Q: The target is the lysine/arginine/ornithine-binding periplasmic protein, and the binder is a minibinder of 68 residues.
Target sequence: MKTWISCGVAAIALSAAAVATGNTLSEPSGNRSIRAGVQCTYPPFSYRDMSGQLKGFEIDVVSEVADRIQAKLQFVCLDFNGLIPALLAQKIDVIAASLSITEVRKNSIDFSIPYRASTARFLGERREGIKPFDADGKPDPAALKGKIVGVQRATTNDTYLAAVFPGVQISRYDSAENLLLDLTARRIDLALVGPLKVERDFLNQDAGKNYQFVGPEIESVQYFGSGVAFGLRKDAQALREAINAALQGMYDDGTFKAINQRYWSFSVLPSVWH
Starting binder: MSKKEKKIKKILEEIFEYIDENFGEEELQIASDILLEKYNKTKDEEVKDFIFFVMKTAWKQLDKKNGQ

Predicted complex (target, then binder):
Amino acid sequence: MKTWISCGVAAIALSAAAVATGNTLSEPSGNRSIRAGVQCTYPPFSYRDMSGQLKGFEIDVVSEVADRIQAKLQFVCLDFNGLIPALLAQKIDVIAASLSITEVRKNSIDFSIPYRASTARFLGERREGIKPFDADGKPDPAALKGKIVGVQRATTNDTYLAAVFPGVQISRYDSAENLLLDLTARRIDLALVGPLKVERDFLNQDAGKNYQFVGPEIESVQYFGSGVAFGLRKDAQALREAINAALQGMYDDGTFKAINQRYWSFSVLPSVWH
Amino acid sequence: MSKKEKKIKKILEEIFEYIDENFGEEELQIASDILLEKYNKTKDEEVKDFIFFVMKTAWKQLDKKNGQ
Repeated sequence: MKTWISCGVAAIALSAAAVATGNTLSEPSGNRSIRAGVQCTYPPFSYRDMSGQLKGFEIDVVSEVADRIQAKLQFVCLDFNGLIPALLAQKIDVIAASLSITEVRKNSIDFSIPYRASTARFLGERREGIKPFDADGKPDPAALKGKIVGVQRATTNDTYLAAVFPGVQISRYDSAENLLLDLTARRIDLALVGPLKVERDFLNQDAGKNYQFVGPEIESVQYFGSGVAFGLRKDAQALREAINAALQGMYDDGTFKAINQRYWSFSVLPSVWH
Repeated sequence: MSKKEKKIKKILEEIFEYIDENFGEEELQIASDILLEKYNKTKDEEVKDFIFFVMKTAWKQLDKKNGQ
């Protein structure tokens, strides 16, 4: 009875190891096909243009990665809540859809190294001269005495502002649009915002011409997480390592910077990966 | 989506919300893992499509507190 069980277990373990090793070694690099789950209605990250062609920052990044690992992409348009189910069900091989790294998601899937930071930034009128951070880059709550800072309610920006700037007067809004309306009406002195959409949708528009980002991008794993990365199945370690090597090469040789500059005037890469 | 599918979606959303509120996200995660196991074992494509729809509803609830 024990001898049979031991033989059966050894045979299973050897078969599993051989399959994993053989599949990795037997795949031709020039013919690898990768199904990428993307959002197709999410500009400027991933969307279809007027001709039906996929465009955007996410598309540019994942396409360059695929070229470097000598793989052909097949894009699969999915709604956001279908992405992880599709990955787990093996309907796609990678998620390339502005997917934030979270502990809940890490329970079920793996991530590449991040290719976009999750940050906040203060936004204010160009004339104001408010400095929420001191010369050493530390938060300076005293600089915000007598100022009103706007934030979207129940966001990570709200949590950060309340914890890091104790005693600051906070106005909370149900929408980013209402927040920006009150900022431009001068009912608040600053806003704490996500910088990517605000640069494109506000600062680069006529409504934002008298406004600027105030202080640096705020990075914090505690409040904003580790950033945005490609999602992969946990058993896809070889693909994950290949994607990570491709991303690192893009960071090192300036290709990522060139892609980034098509979309934003500042680096979107987490500072730890510079 | 059919009228039946909309009703079923609503019921599933209420069930997963109840699980999240009363048992927490760990139990909702276990439910998602069970759904995946059943998805992989069935050969009926209509049943697979239904299980996949249920998985999407579960992940909608799991992700409510997470951004994109």
Structures and outcomes alike are computed here, not measured, so any talk of binding is a prediction. Start with W59->Q. W59 sits on the binder's helix 3 and packs on the target's I84, P85, R105 and S108. For binding to the target, is this variant an upgrade or a downgrade?

A: A downgrade, and a large one by prediction. The model no longer places the binder with any confidence, so Q59 has no contacts worth reading. The likely reason is that glutamine is smaller and polar, and cannot replace the broad aromatic surface that covers I84 and P85. The parent stays as it was.

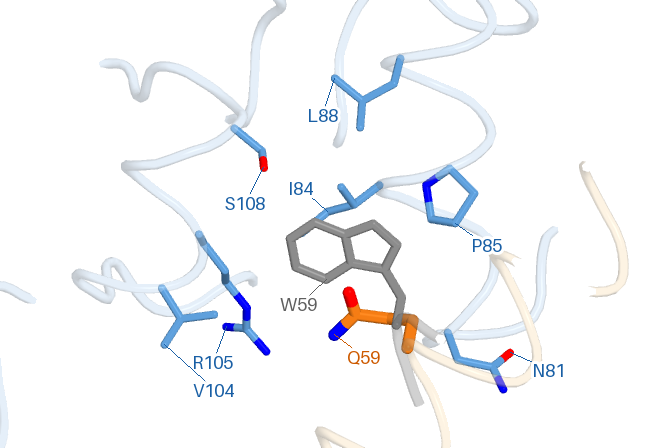
Close-up of W59->Q laid onto the parent's pose, old side chain gray, new one orange, and the target's N81, I84, P85, L88, V104, R105 and S108 blue. Here and below, any dashes link polar atoms that lie close in one sampled model; the text counts only contacts that most of the models share.

Q: Now F52->Y/L62->V, also on helix 3. F52 packs on the target's P85, A86, A89 and K91, and L62 on its V104. Gain, loss or no change?

A: Loss, again predicted to be large. No trustworthy placement comes out, so the new contacts are unknown. Tyrosine adds a polar hydroxyl where phenylalanine met mostly nonpolar side chains, and valine is shorter than leucine. Either could hurt, and the pair doesn't show which does. Neither is kept.

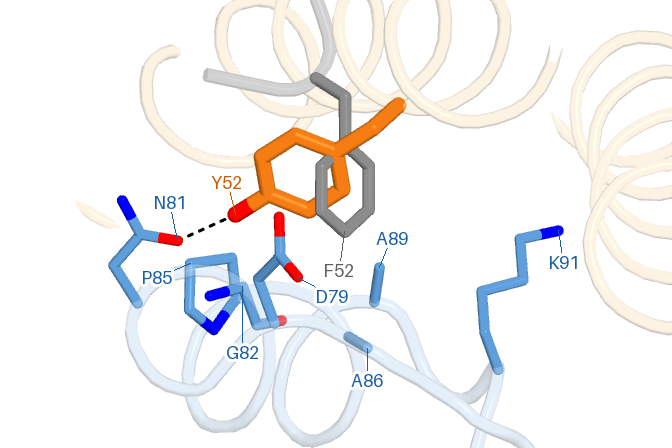
Close-up of F52->Y with the target's D79, N81, G82, P85, A86, A89 and K91.

Q: What about L36->A/L62->K? L36, on helix 2, packs on the target's L88, and L62 still packs on V104. Is the effect on affinity positive, negative, or null?

A: Negative, with a large predicted drop. The interface can't be modelled reliably once both are in. Alanine leaves little side chain to reach L88, and lysine puts a charge where a greasy residue met V104, so both plausibly cost something, in shares that can't be separated. The parent is still the starting design.

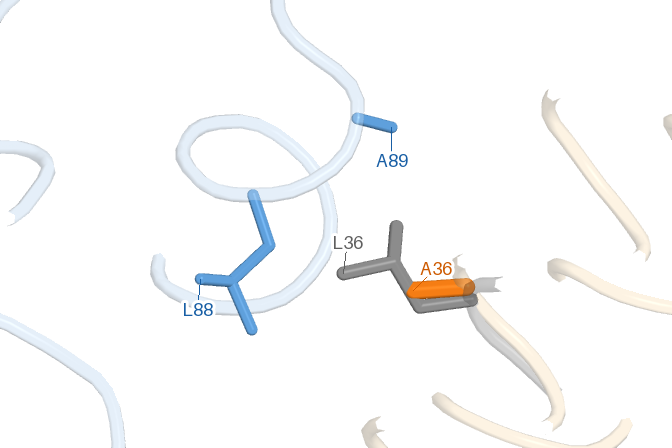
Close-up of L36->A laid onto the parent's pose, with the target's L88 and A89.

Q: Take D63->N alone. D63 is on helix 3 and forms a salt bridge with the target's R105. If I introduce it, does predicted binding go down?

A: No, it goes up, a plain predicted improvement. N63 hydrogen-bonds to both N81 and R105 and packs on F80. The binder shifts a little, and L62 loses its contact with V104. An uncharged amide probably suits this mixed spot, since it can bond to a neutral neighbor as well as to the arginine. D63->N is carried forward, and the parent now has N63.

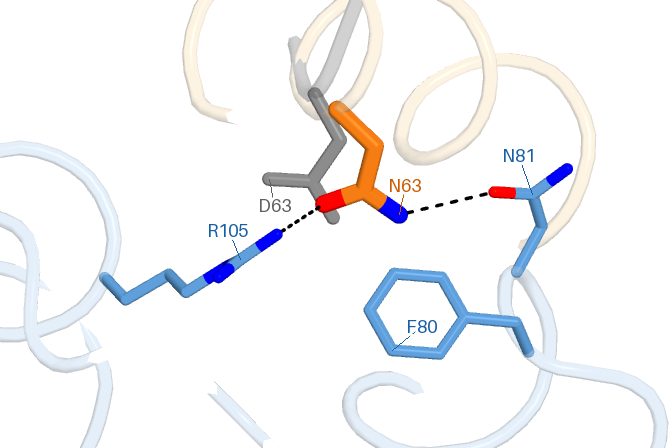
Close-up of D63->N with the target's F80, N81 and R105.

Q: On that parent, S32->L/W59->Q. S32, on helix 2, has no steady contact with the target. W59 now packs on I84, P85 and S108. Does this make the binder a weaker binder of the target?

A: Yes, weaker by prediction, though the binder keeps a readable placement this time. L32 still touches nothing steadily. Q59 stays against I84 and P85 but loses S108, and Q29 on helix 2 no longer hydrogen-bonds to the backbone of V104. The smaller, polar side chain at 59 probably packs less well, although S32->L came along and could contribute. The variant is dropped.

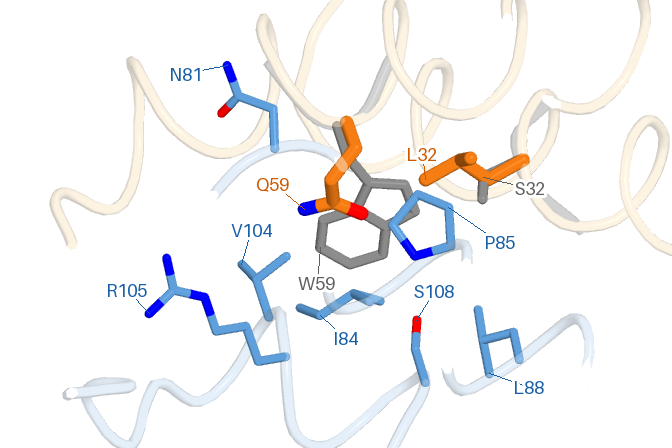
Close-up of W59->Q and S32->L with the target's N81, I84, P85, L88, V104, R105 and S108.

Q: Then W59->Q/Q68->R. W59 has the same contacts as before. Q68 is in the loop at the binder's C-terminus: its side chain packs on the target's Y42 and F80, and its backbone hydrogen-bonds to S100 and R105. Upgrade or downgrade?

A: A downgrade, predicted to be large. No dependable pose remains to show what R68 does. Losing the tryptophan's aromatic surface is a reasonable suspect, but the pair gives no separate verdict on the arginine. The parent keeps W59 and Q68.

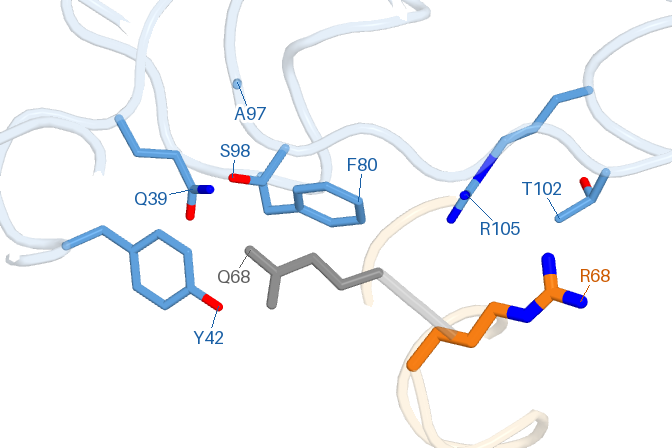
Close-up of Q68->R laid onto the parent's pose, with the target's Q39, Y42, F80, A97, S98, T102 and R105.

Q: F52->A/Q68->L next. F52 covers P85, A86, A89 and K91, and Q68 has the loop contacts just described. Gain, loss or no change?

A: Loss, a large one in the predictions, and the modelled complex is too uncertain to read. Alanine removes the whole ring from position 52, which probably leaves P85 and its neighbors poorly covered. What leucine does at 68 stays hidden behind that. Neither replacement is carried forward.

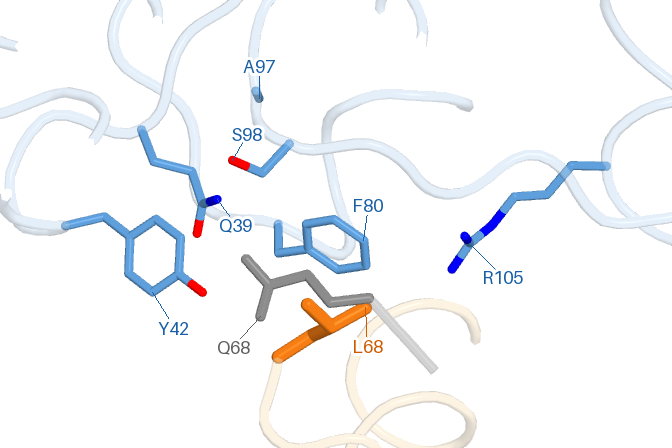
Close-up of Q68->L laid onto the parent's pose, with the target's Q39, Y42, F80, A97, S98 and R105.

Q: Consider Q29->Y/W59->E. Q29's side chain hydrogen-bonds to the backbone of the target's V104 and to S108, while W59 packs on I84, P85 and S108. Positive, negative, or null for affinity?

A: Negative, and the predicted fall is large. The binder's position can't be trusted, so neither new side chain has a reliable contact. Glutamate swaps an aromatic surface for a charge beside nonpolar I84 and P85, a likely problem. Tyrosine at 29 may matter too, but isn't tested apart. The parent is unchanged.

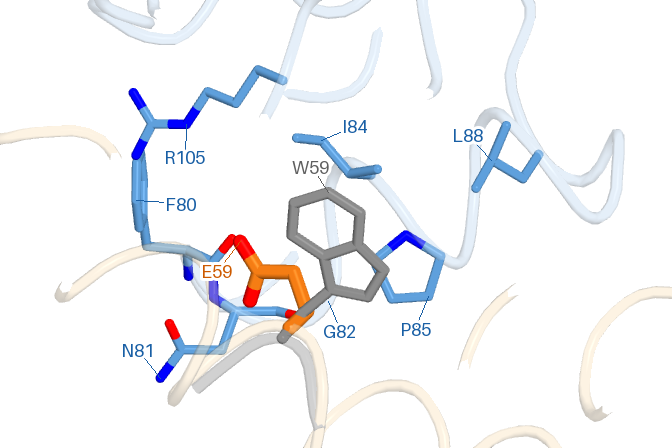
Close-up of W59->E laid onto the parent's pose, with the target's F80, N81, G82, I84, P85, L88 and R105.

Q: If I introduce F52->Y/Q68->V, does predicted binding go down? The old residues are the phenylalanine over P85, A86, A89 and K91, and the loop glutamine against Y42 and F80.

A: Yes, it drops, by a plain margin in the predictions. Y52 gains a side-chain hydrogen bond to the backbone of G82 but gives up A89. V68 keeps its backbone bonds to S100 and R105 and its packing on F80, but loses Y42. The pose moves as well. The shorter valine probably reaches less of the target, and the new tyrosine bond evidently doesn't make up the difference. Both replacements are dropped.

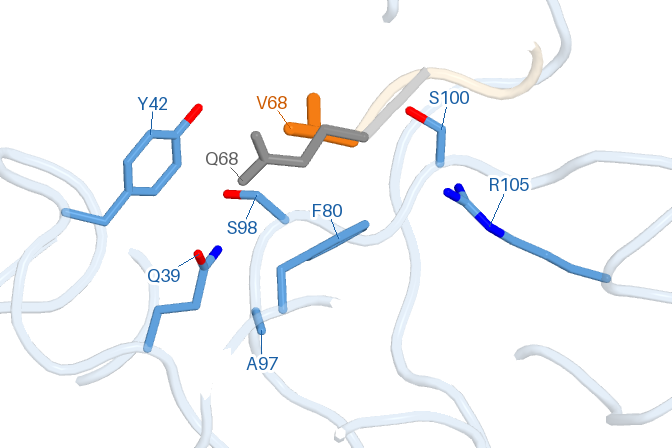
Close-up of Q68->V with the target's Q39, Y42, F80, A97, S98, S100 and R105.

Q: Q29->K/K56->R puts a positive charge at 29 and keeps one at 56. Q29 bonds to the V104 backbone and to S108. K56, on helix 3, forms a salt bridge with the target's D79 and packs on G82 and P85. Does this make a weaker binder?

A: Yes, weaker by prediction, to a plain degree. R56 keeps every contact the lysine had. K29 packs on N107 and S108 but makes neither of glutamine's hydrogen bonds, and the binder shifts. That points toward position 29 as the source of the loss, though the pair doesn't prove it. The parent stays put.

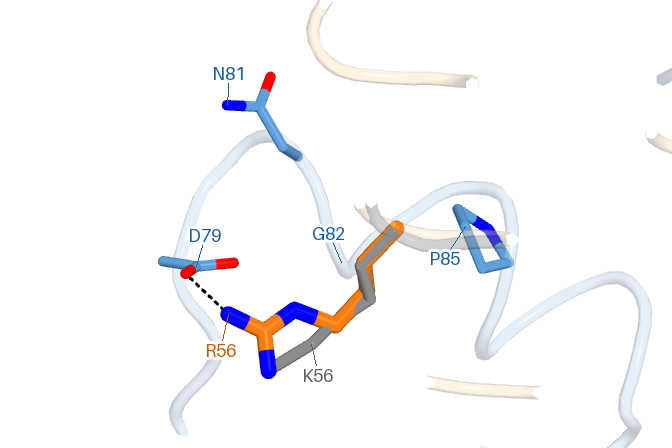
Close-up of K56->R, the old binder laid onto the new pose, with the target's D79, N81, G82 and P85.

Q: For F52->L/N66->E, F52 has its usual four contacts, and N66, near the end of helix 3, packs on the target's T102 and V104. Upgrade or downgrade?

A: A downgrade, predicted to be large, with no interface firm enough to describe. Leucine is nonpolar but lacks the flat ring, and glutamate brings a charge next to V104. Both are plausible causes, and they can't be told apart. F52 and N66 remain.

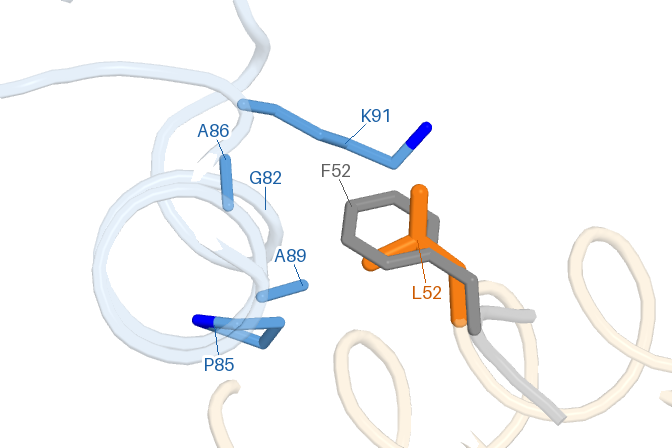
Close-up of F52->L laid onto the parent's pose, with the target's G82, P85, A86, A89 and K91.

Q: Now a single replacement, E25->L. E25 is on helix 2 and only grazes the target's V104. Gain, loss or no change?

A: Loss, and a surprisingly large one in the predictions. The model gives no reliable position for the binder. The contacts don't explain this: E25 was doing little at the interface, and leucine beside a valine looks harmless on paper. The glutamate stays.

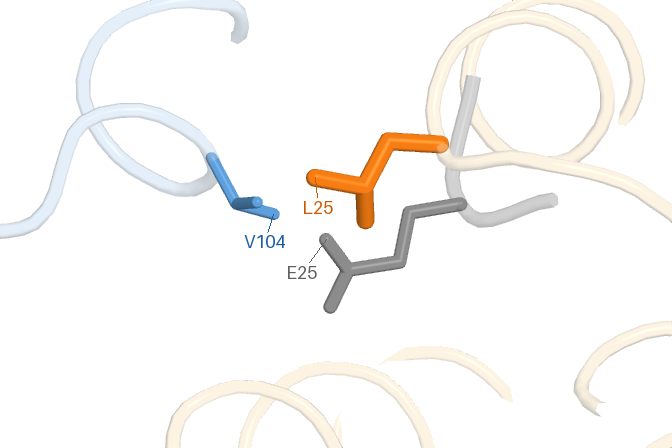
Close-up of E25->L laid onto the parent's pose, with the target's V104.

Q: And Q29->L by itself, giving up the hydrogen bonds to the V104 backbone and to S108? Is the effect on affinity positive, negative, or null?

A: Negative, with a large predicted loss. L29 finds no steady contact in the shifted pose. Leucine cannot hydrogen-bond through its side chain, so on this parent the glutamine's bonds go and no packing replaces them. Q29 is kept.

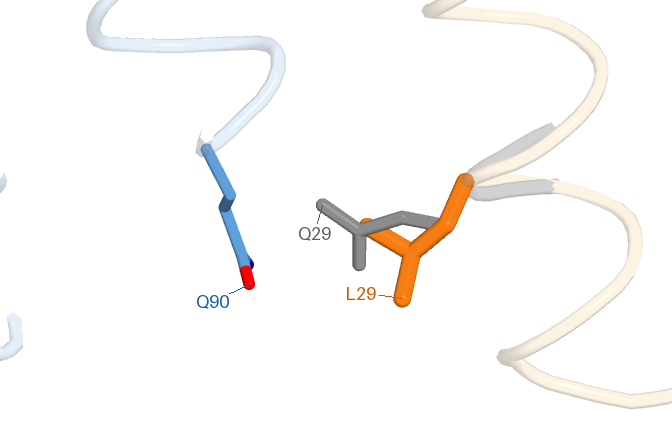
Close-up of Q29->L, the old binder laid onto the new pose, with the target's Q90.

Q: Try K56->V/Q68->R. K56 has the salt bridge with D79 and packs on G82 and P85. Q68 packs on Y42 and F80, with its backbone bonded to S100 and R105. Does predicted binding go down?

A: No, it goes up, a plain predicted gain. V56 gives up the salt bridge but packs on N81 as well as G82 and P85. R68 keeps all of the glutamine's contacts and adds hydrogen bonds to Q39 and Y42, and N66 gains a backbone bond to R105. The longer, more polar arginine probably helps at the loop, but the two replacements share the credit. Both are carried forward, so the parent now has V56, N63 and R68.

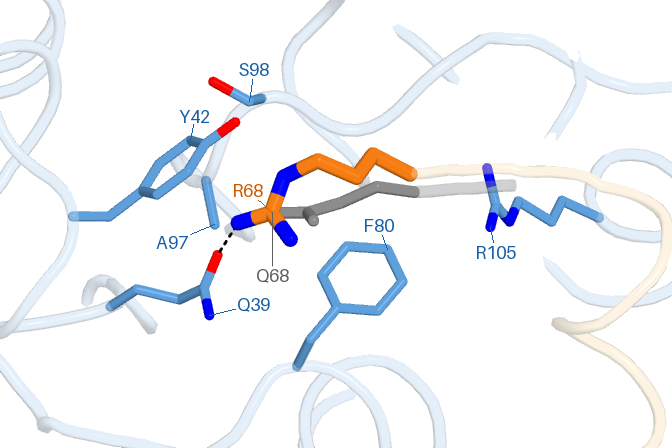
Close-up of Q68->R with the target's Q39, Y42, F80, A97, S98 and R105.

Q: On this parent, E27->A/Q29->L. E27, on helix 2, has no steady contact. Q29 now hydrogen-bonds to the V104 backbone, N107 and S108, and packs on V104 and N107. Does this make a weaker binder?

A: No, a stronger one by prediction, and plainly so. L29 loses the hydrogen bonds but keeps its packing on V104 and N107. E25 now packs on V104 and M55 on L88, while N66 loses its backbone bond to R105. Leucine alone failed on an earlier parent, where it had no steady contact; here it packs, which may be the difference. Whether E27->A or the changed parent allows that is unresolved. Both replacements are kept.

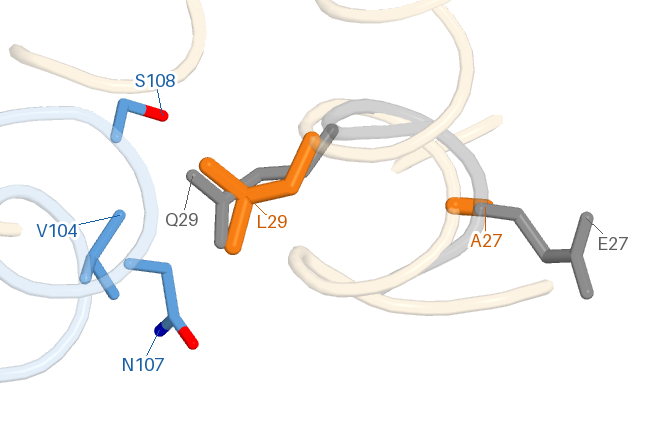
Close-up of Q29->L and E27->A with the target's V104, N107 and S108.

Q: Then L29->F/K60->S. L29 packs on V104 and N107, and K60, on helix 3, packs on the target's N81. Upgrade or downgrade?

A: A downgrade, a plain one in the predictions. F29 touches the same two residues, and S60 even adds a hydrogen bond to N81. Elsewhere, E25 loses V104, M55 loses L88 and W59 loses R105, while the binder's E5, I8 and F50 pick up the target's W4. The bulkier phenylalanine may disturb the neighboring packing, but K60->S could share the blame. The parent keeps L29 and K60.

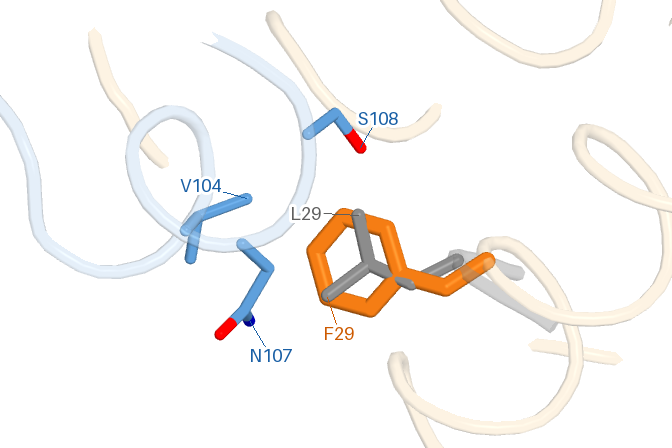
Close-up of L29->F with the target's V104, N107 and S108.

Q: What of V56->I/R68->Q? V56 packs on N81, G82 and P85. R68 hydrogen-bonds to Q39 and Y42, packs on Y42 and F80, and bonds through its backbone to S100 and R105. Gain, loss or no change?

A: No change to speak of in predicted binding. I56 keeps the valine's contacts, as expected from two similar nonpolar side chains. Q68 loses Y42 but keeps its bond to Q39, its packing on F80 and its backbone bonds. The binder's M1 and E5 also pick up contacts near the target's N-terminus, at C7, T3 and W4. With no predicted advantage, the variant is not carried forward.

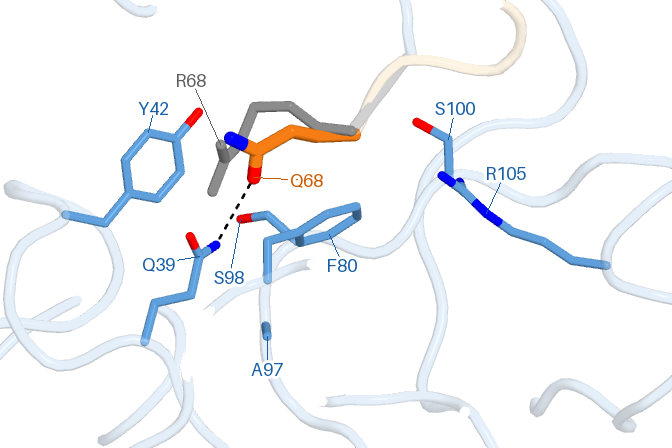
Close-up of R68->Q, the old binder laid onto the new pose, with the target's Q39, Y42, F80, A97, S98, S100 and R105.

Q: Which design is the overall best, then?

A: The parent that carries E27->A, Q29->L, K56->V, D63->N and Q68->R. It is predicted to be far better than the starting design, with a confidently modelled interface.
Best design: MSKKEKKIKKILEEIFEYIDENFGEEALLIASDILLEKYNKTKDEEVKDFIFFVMVTAWKQLNKKNGR

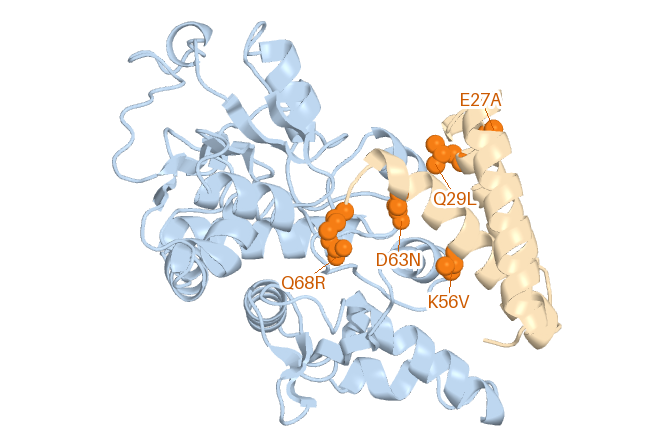
The whole final complex, target pale blue and binder pale orange, with the side chains that differ from the start shown as orange spheres.

Q: So what does this target want from a binder?

A: The predictions favor an aromatic, nonpolar core on helix 3. W59 over I84 and P85 is the clearest case: glutamine fails there alone and in pairs, and glutamate fails in a pair. F52 over P85, A86 and A89 looks similar, since tyrosine, alanine and leucine all lose, though always alongside another change. L36 against L88 probably wants to stay large and nonpolar, on the evidence of one paired loss.

Around that core, position 63 favors a neutral side chain that can hydrogen-bond to N81 and R105; asparagine beats aspartate there on its own. Position 56 accepts a compact nonpolar residue against G82 and P85, so the salt bridge with D79 seems dispensable. At 68, a long polar side chain that reaches Q39 and Y42 looks suitable, with arginine and glutamine close to interchangeable in the final context, while the backbone there holds S100 and R105.

Position 29 depends on its surroundings. Leucine is favored only when it actually packs on V104 and N107, and lysine, tyrosine and phenylalanine all sit in losing pairs. The predictions advise against shrinking or charging the core, and against altering E25, even though its contacts don't show why.